Scientist: The target is the bacterial ribosomal silencing factor RsfS, and the binder is a nanobody; each chain is numbered sequentially from its first residue.

Target sequence: MVETLEHIKNICELLDRKKGNDILVLDIRKLSSISDYFVIVSADSERGVKSLAENLVKDLKKKLKIKVRIDGLNDGRWVLIDSGDVITHIFHSDTRKVYDLESLWFEAKKVNPL

Starting nanobody: QVQLQESGGGLVQAGGSLRLSCAASGSTYSPDVMGWYRQAPGKEREQVAGIYSGGGTGYADSVKGRFTISRDNDTVYLQMNSLKPEDTAVYYCAALYYFRDRPHSFGFYWGQGTQVTVSS

Predicted complex (target, then binder):
């Protein structure tokens, strides 16, 4: 769906502008019914994680009129933002290494966000 | 609380076979992904194989053709054939849950690990 790819582009552009690290997009449509895509990004501090999450949620709600579910914001280690067809995972960089979420989905195709 | 219980590790000669199992319990949800990781001494943990709830599988290049992952409900198995000394590691089961109707939408859980030692 072209609309979903445009949504992913908007998310990635915001995350990049807000200094998110190592942005990765995974196409999971053929592997699971959880969502169509994962966006995975990291920051080097708990405050940085919370800031990325808050900025993204604000942008999704205000500019794109998309309702979202958010989980894990209080800890600032792994925030999940569910915007329907796309789930965005915002990790502290240390936590990203421990869970290695993209390796669990290594059969997923990587998508160029821009 | 989700618990993962591993079994089947041990000592085996090169060229031999082992079968690992891991049972997930403690939740009314089934895992969306189950898999196996391994960590050799002095090395970083690496994914070995994964299996999705729909039956799709994935393997690290180093084990393709030798290892087979399978799943029966909430129990995952790793059949390891043609074992090599470089397969020596602690093998960890992992499970990923997605809880759509709860505040914590993802749960990622590890087993305690089981040692696999392949002698030359």
């Amino acid at each position: 769906m072209v609309e979903t790819l445009e949504h992913i582009k908007n998310i990635c552009e915001l995350l990049d502008r807000k200094k998110g690290n190592d942005i990765l997009v995974l196409d999971i449509r053929k592997l699971s019914s959880i969502s169509d895509y994962f966006v995975i990004v990291s920051a080097d501090s708990e405050r940085g994680v919370k800031s990325l999450a808050e900025n993204l949620v604000k942008d999704l709600k205000k500019k794109l009129k998309i309702k979202v579910r958010i989980d894990g914001l209080n800890d600032g280690r792994w925030v999940l933002i569910d915007s329907g067809d796309v789930i965005t995972h915002i990790f502290h960089s240390d936590t990203r290494k421990v869970y290695d979420l993209e390796s669990l989905w290594f059969e997923a195709k990587k998508v160029n966000p821009l | 609380q989700v618990q993962l219980q591993e079994s089947g590790g041990g000592l085996v000669q090169a060229g031999g076979s082992l079968r690992l199992s891991c049972a997930a319990s403690g939740s009314t949800y089934s895992p969306d992904v189950m898999g196996w990781y391994r960590q050799a001494p002095g090395k970083e943990r690496e994914q070995v194989a994964g299996i999705y709830s729909g039956g799709g599988t994935g393997y690290a290049d180093s084990v393709k053709g030798r290892f087979t992952i399978s799943r029966d409900n909430d129990t995952v198995y790793l059949q390891m054939n043609s074992l090599k000394p470089e397969d020596t590691a602690v093998y960890y089961c992992a499970a990923l849950y997605y809880f759509r109707d709860r505040p914590h939408s993802f749960g990622f859980y590890w087993g305690q690990g089981t040692q696999v030692t392949v002698s030359s």

Every structure and every change in binding discussed here is a model's computed prediction, not something seen in an experiment. The starting nanobody is the first current lead. What does Pro103Asp do to it, in the third binding loop, CDR3?

Colleague: Predicted affinity is essentially unchanged, so the current lead stays as it is. The binder's Pro103 only grazes the target's Asp71, and Asp103 makes no steady contact at all. Little is lost because little was there, though an added negative charge near an aspartate is unlikely to help.

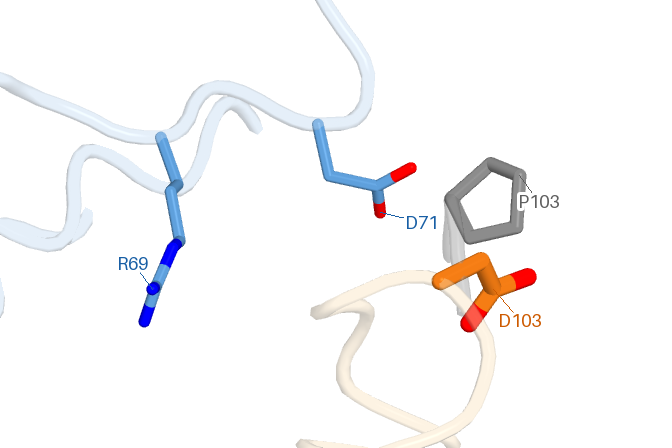
Close-up of Pro103Asp near target residues Arg69 and Asp71, with the old side chain gray, the new one orange and the target blue. These views use one predicted model apiece and draw its polar contacts as dashes; the text goes by what most predictions agree on, which may be fewer bonds.

Scientist: Two positions along in CDR3, what about Ser105Gly?

Colleague: This mutant is predicted to bind about as well as the current lead, and it isn't carried forward. The backbone of Ser105 hydrogen-bonds to target Asp71. With Gly105 that bond is gone, leaving only slight contact with Asp71 and Leu80. The serine side chain has no listed contact of its own, which probably explains why removing it costs so little.

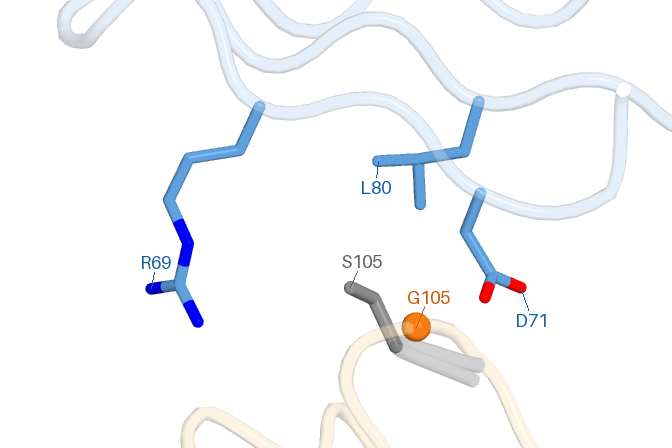
Close-up of Ser105Gly beside target residues Arg69, Asp71 and Leu80.

Scientist: Now CDR2. How does Gly58Ile fare?

Colleague: It is predicted to bind worse, so Gly58 stays. In the current lead, Gly58 lies lightly against target Phe106 and Glu107. The model can't place the mutant reliably, so its new contacts can't be read. One plausible reason is bulk: isoleucine puts a branched side chain where there was none.

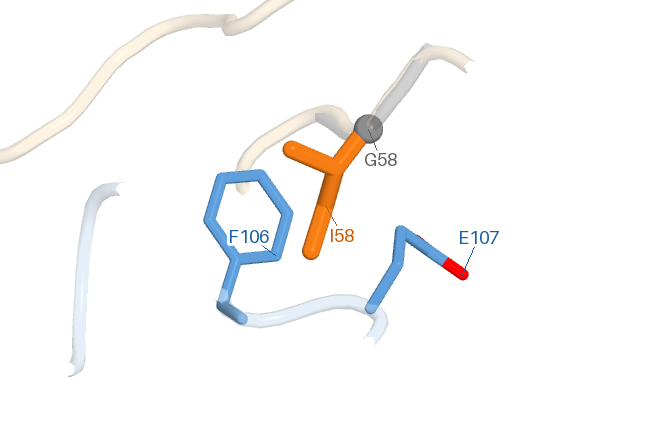
Close-up of Gly58Ile, laid onto the earlier design's pose, near target residues Phe106 and Glu107.

Scientist: Next is a double mutant, Asp32Tyr in CDR1 with Phe106His in CDR3. What happens to the pair?

Colleague: Predicted affinity barely moves, and neither substitution is kept. Asp32 packs against target Ile34; Tyr32 keeps that contact, adds Trp105 and hydrogen-bonds to Ser32. Phe106 packs on target Phe38, Trp78, Leu80 and His89. His106 gives up Phe38 and His89 but gains packing on Asp71 and hydrogen bonds to Asp71 and to the backbone of Trp78. Polar gains may be offsetting lost hydrophobic packing, but the two substitutions were not separated.

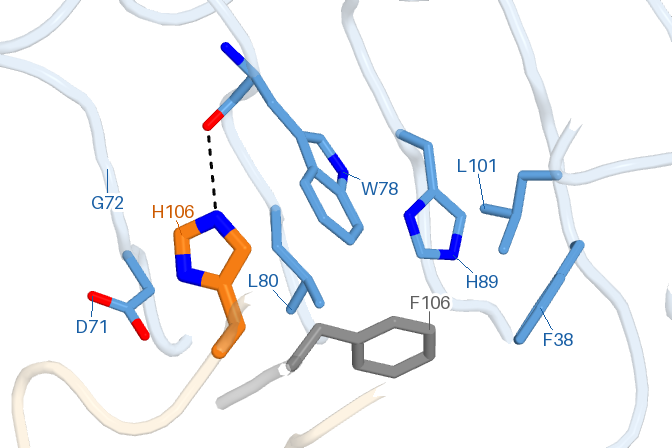
Close-up of Phe106His among target residues Phe38, Asp71, Trp78, Leu80 and His89.

Scientist: What if Gly58Ile comes back together with Pro103His?

Colleague: The pair is predicted to destabilize the complex, and the current lead is unchanged. Gly58 and Pro103 both make only faint contacts, with Phe106 and Glu107 for the first and Asp71 for the second. The mutant's pose is again too uncertain to interpret. Since Gly58Ile alone already lowers predicted affinity, it could account for the result, while the effect of His103 remains unknown.

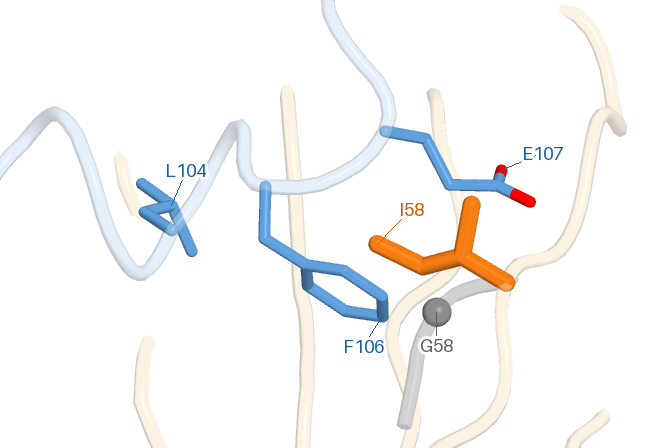
Close-up of Gly58Ile near target residues Leu104, Phe106 and Glu107.

Scientist: And Tyr59Arg in CDR2 with Tyr98Asn in CDR3?

Colleague: Predicted affinity decreases, so both tyrosines remain. Tyr59 touches target Phe106 and Glu107 only lightly. Tyr98 does more, packing on Ile34 and hydrogen-bonding to Asp82. No dependable pose emerges for the mutant. Swapping an aromatic ring for a small polar asparagine beside Ile34 is a likely handicap, but the pair doesn't show which substitution matters more.

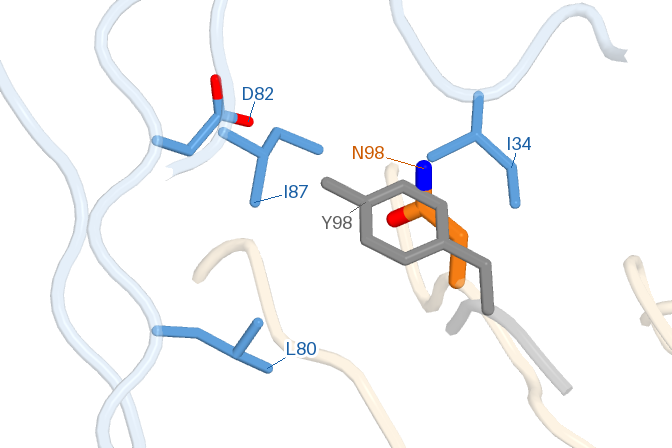
Close-up of Tyr98Asn near target residues Ile34, Leu80, Asp82 and Ile87.

Scientist: Back to position 105, this time with Ser105Leu?

Colleague: This one is predicted to bind better, and it becomes the current lead. Leu105 retains the backbone hydrogen bond to target Asp71 that Ser105 made, and its side chain now packs on Arg69, Ile70, Asp71 and Leu80. The added hydrophobic contact, especially with Ile70 and Leu80, probably helps. It outweighs the loss of Tyr37's packing on target Leu104.

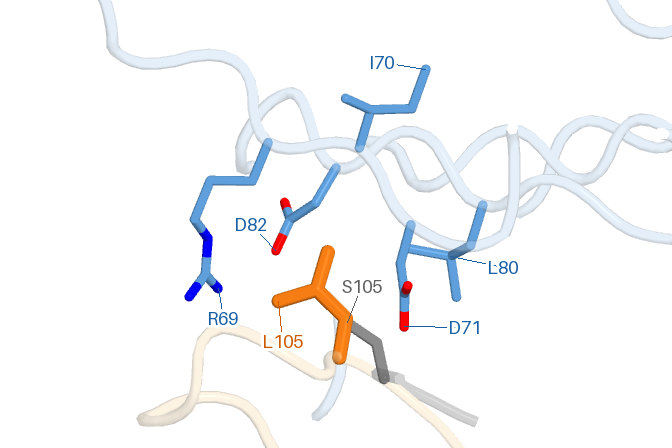
Close-up of Ser105Leu against target residues Arg69, Ile70, Asp71 and Leu80.

Scientist: With Leu105 in place, what does Tyr52Lys do in CDR2?

Colleague: It is predicted to diminish binding severely, so Tyr52 stays. That tyrosine packs on target Leu31, Leu104, Trp105 and Glu107, and its side chain hydrogen-bonds to the backbone of Phe106 and Glu107. The mutant has no trustworthy pose to compare. Lysine has no aromatic ring, so it is a poor replacement for packing against Leu31, Leu104 and Trp105.

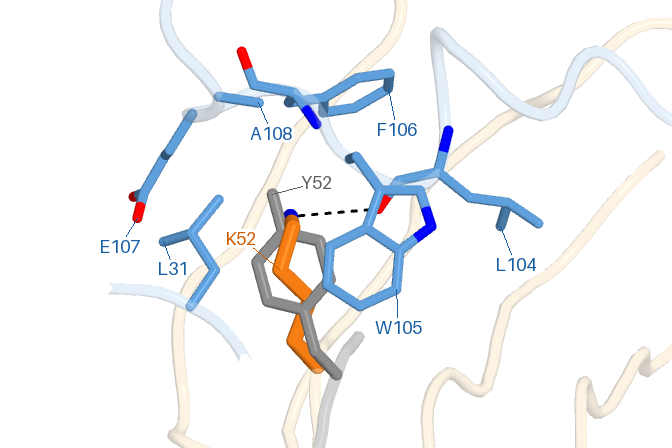
Close-up of Tyr52Lys near target residues Leu31, Leu104, Trp105, Phe106 and Glu107.

Scientist: Then a pair: Asp32Glu in CDR1 and Leu96Asp in CDR3?

Colleague: Predicted affinity increases, and both substitutions enter the current lead. Asp32 packs on target Ile34 alone; the longer Glu32 also packs on Trp105 and hydrogen-bonds to Ser32. Leu96 packs on Trp78, whereas Asp96 gives that up for a hydrogen bond to Trp105. Tyr37 also rearranges its contacts around Asp100, Ser103 and Leu104. The new polar contacts plausibly help, but the credit belongs to the pair.

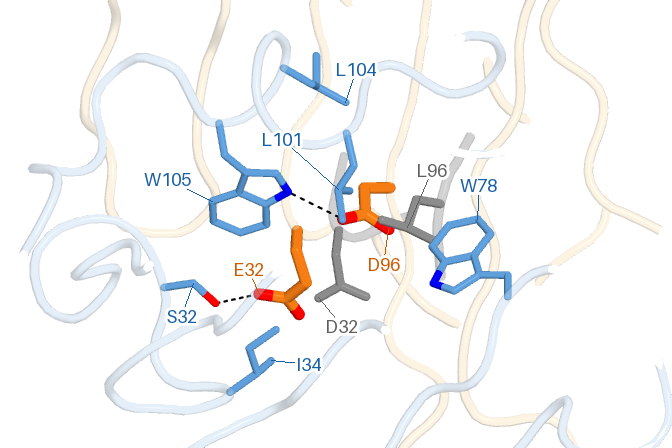
Close-up of Asp32Glu and Leu96Asp near target residues Ser32, Ile34, Trp78 and Trp105.

Scientist: How about Ala94Ser with His104Gly, both in CDR3?

Colleague: The complex is predicted to be strongly destabilized, and neither change is kept. Ala94 packs on target Leu104, while His104 packs on Asp71 and hydrogen-bonds to it. Glycine has no side chain to do either job, which may be part of the problem. The mutant's pose is unreliable, though, and nothing separates the two effects.

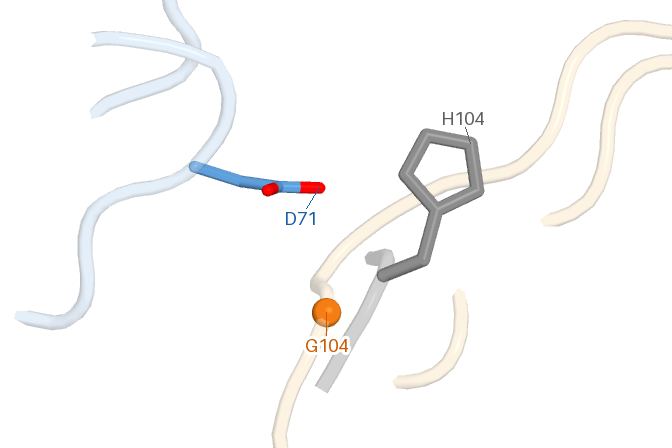
Close-up of His104Gly beside target residue Asp71.

Scientist: Suppose position 32 goes back, Glu32Asp, while position 96 changes again, Asp96Gly?

Colleague: Predicted affinity is far lower, so Glu32 and Asp96 stay. Asp32 keeps its packing on target Ile34 but loses Trp105 and the hydrogen bond to Ser32. Gly96 makes no steady contact, so the hydrogen bond from Asp96 to Trp105 vanishes too. Losing polar contacts at both positions fits the drop, though the share owed to each is unresolved.

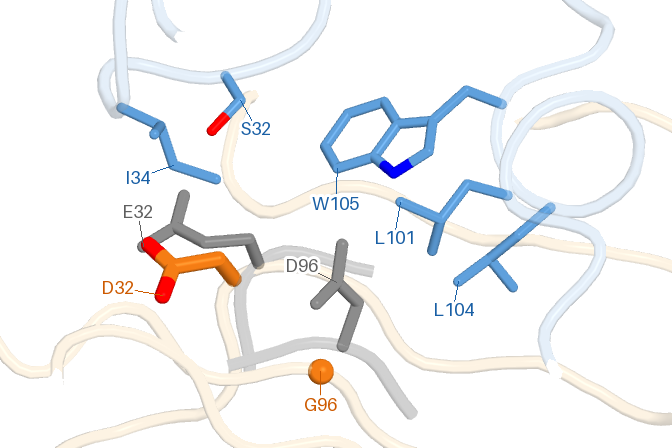
Close-up of Glu32Asp and Asp96Gly near target residues Ser32, Ile34, Leu104 and Trp105.

Scientist: Next door in CDR1, what does Val33Ala do?

Colleague: It is predicted to stabilize the complex, and Ala33 joins the current lead. The direct contacts don't explain why: valine and alanine both pack on target Leu104 and Trp105. Elsewhere the changes are mixed. Tyr98 gains packing on Leu80 and Phe106 gains Asp71, but Phe106 loses His89 and Tyr52 loses a hydrogen bond to the backbone of Glu107. The smaller side chain may simply allow a better fit.

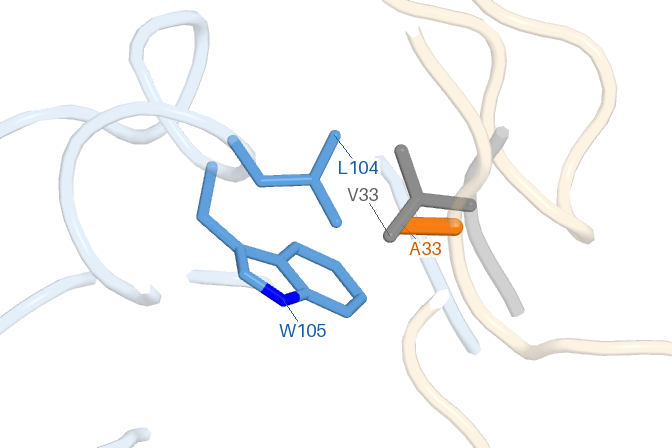
Close-up of Val33Ala against target residues Leu104 and Trp105.

Scientist: Position 98 once more, now Tyr98Arg on its own?

Colleague: This mutant is predicted to bind much worse, and Tyr98 is retained. In the current lead, Tyr98 packs on target Ile34, Leu80, Asp82 and Ile87 and hydrogen-bonds to Asp82. Arginine could in principle pair with that aspartate, yet the model finds no dependable pose. A likely reason is that a charged, non-aromatic side chain suits the hydrophobic surroundings of Ile34, Leu80 and Ile87 poorly.

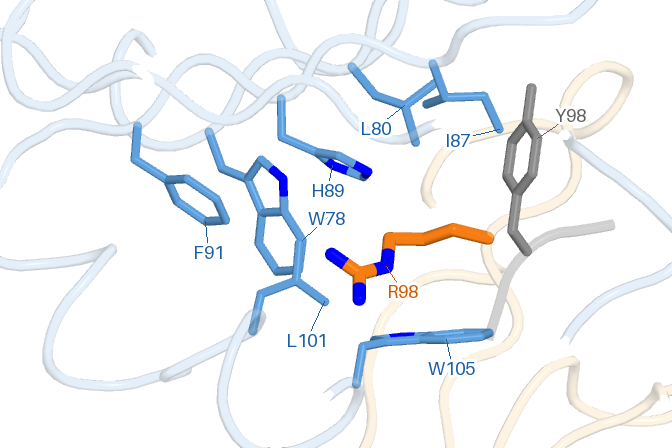
Close-up of Tyr98Arg near target residues Trp78, Leu80, Ile87 and His89.

Scientist: What about Gly56Ser in CDR2 with Phe99Tyr in CDR3?

Colleague: Together they are predicted to boost binding, and both are carried forward. Neither original residue has a steady target contact. Ser56 gains a side-chain hydrogen bond to the backbone of target Lys30, while Tyr99 only brushes Arg69. Nearby, Tyr98 exchanges its hydrogen bond to Asp82 for one to His89 and adds packing on Phe38. The serine's new bond is a reasonable contributor, but neither substitution was tested alone.

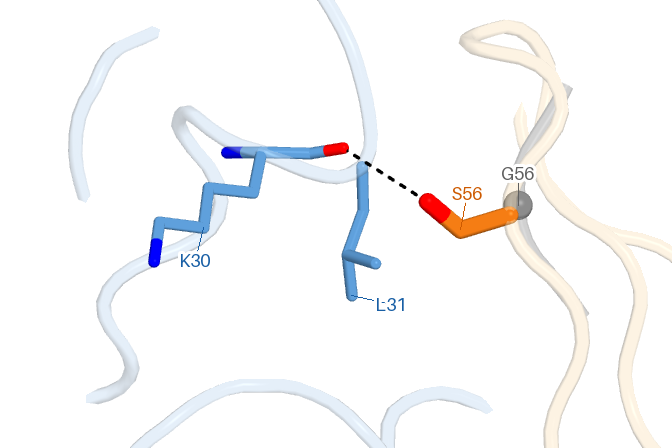
Close-up of Gly56Ser near target residues Lys30 and Leu31.

Scientist: Still in CDR2, how do Tyr52Asn and Ser53Gly do together?

Colleague: Predicted affinity falls sharply, so both original residues stay. Tyr52 packs on target Leu31, Trp105 and Glu107 and hydrogen-bonds to the backbone of Leu104. Ser53 hydrogen-bonds to Ser32, which glycine, lacking a side chain, can't do. The mutant's pose is too uncertain to read. Loss of the aromatic ring at 52 is a likely factor, in line with Tyr52Lys, but the cost of Ser53Gly is not isolated.

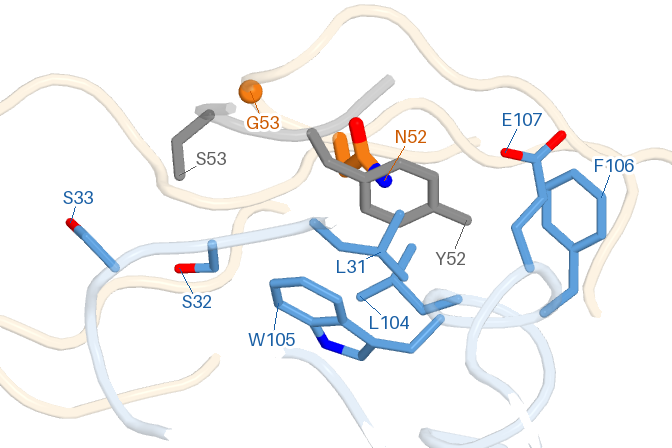
Close-up of Tyr52Asn and Ser53Gly near target residues Leu31, Ser32, Trp105 and Glu107.

Scientist: And Tyr59Phe in CDR2 combined with Asp96Ile in CDR3?

Colleague: The pair is predicted to weaken binding greatly, and the current lead holds. Phe59 keeps the same light touch on target Phe106 and Glu107 as Tyr59. Ile96 packs on Leu104 and Trp105 but loses the hydrogen bond that Asp96 makes to Trp105, and Glu32 loses its own packing on Trp105. That points towards position 96, where extra hydrophobic contact seems not to make up for the lost polar one, though the pair leaves some doubt.

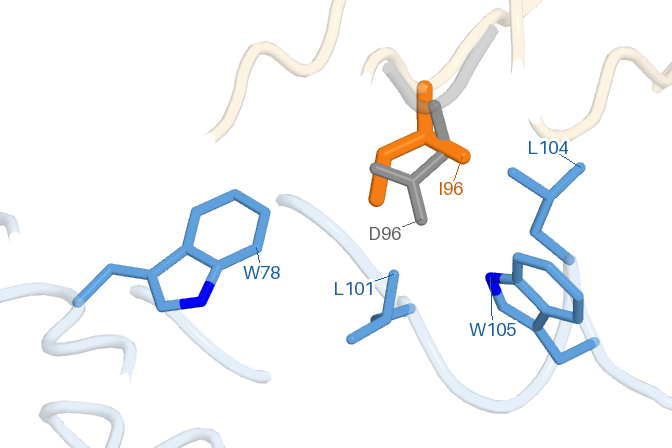
Close-up of Asp96Ile near target residues Trp78, Leu101, Leu104 and Trp105.

Scientist: What do Gly50Leu and Gly54Ala do, both in CDR2?

Colleague: Predicted affinity stays about level, so neither is adopted. Gly50 barely meets target Phe106, whereas Leu50 packs on Leu104. Ala54 preserves the backbone-to-backbone hydrogen bond that Gly54 makes with Leu31 and adds some packing there. Against those gains, Tyr37 and Gln47 lose packing on Ser103, which may be why the new contacts bring no net benefit.

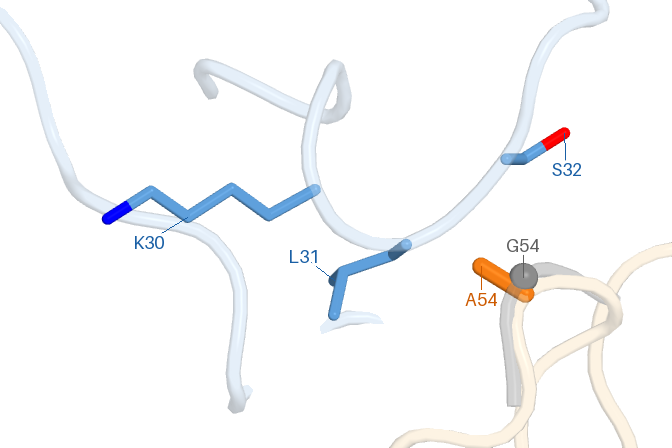
Close-up of Gly54Ala near target residues Lys30, Leu31 and Ser32.

Scientist: Which design stands as the overall best, and what does it contain?

Colleague: It is the lead that came out of Gly56Ser and Phe99Tyr. Relative to the start it carries Asp32Glu, Ala33 in place of Val33, Ser56, Asp96, Tyr99 and Leu105, and its predicted affinity is far higher than the starting nanobody's.

Final nanobody: QVQLQESGGGLVQAGGSLRLSCAASGSTYSPEAMGWYRQAPGKEREQVAGIYSGGSTGYADSVKGRFTISRDNDTVYLQMNSLKPEDTAVYYCAADYYYRDRPHLFGFYWGQGTQVTVSS

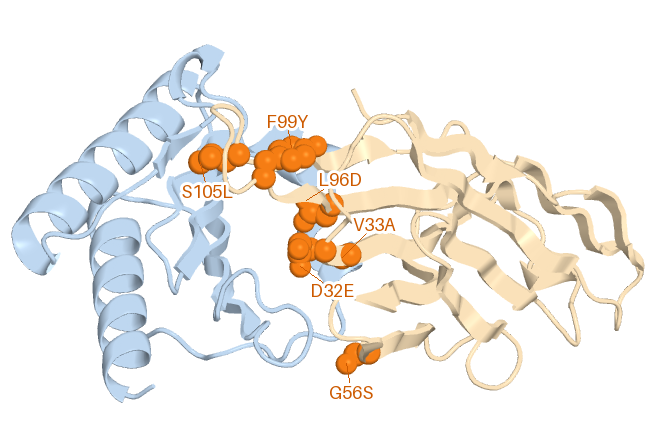
The whole final complex, with the target pale blue, the binder pale orange and the side chains that differ from the start shown as orange spheres.

Scientist: So what does this target want from a binder?

Colleague: The predictions favor aromatic side chains at two anchor positions. Tyr98 sits among target Ile34, Phe38, Leu80, Ile87 and His89, and arginine there is heavily penalized; asparagine also did worse, though in a pair. Tyr52 covers Leu31 and Trp105, and lysine in its place is just as costly. At 105, a hydrophobic leucine beats serine, while glycine merely matches serine.

Around target Ser32 and Trp105, the predictions favor polar groups that can hydrogen-bond: Glu32, Ser53 and Asp96. Evidence for each comes from paired substitutions, so their separate worth is uncertain. A small alanine suits position 33, and Ser56 probably helps by reaching the backbone of Lys30.

What to avoid is bulk at Gly58, where isoleucine is predicted to hurt, and the loss of the aromatic ring at 52 or 98. Changing Ala94 and His104 together is also a poor bet, for reasons that remain unclear. Position 103 looks forgiving of aspartate, and the histidine at 106 is tolerated alongside Tyr32. More contacts alone are no guarantee: Leu50 and Ala54 add packing without any predicted gain.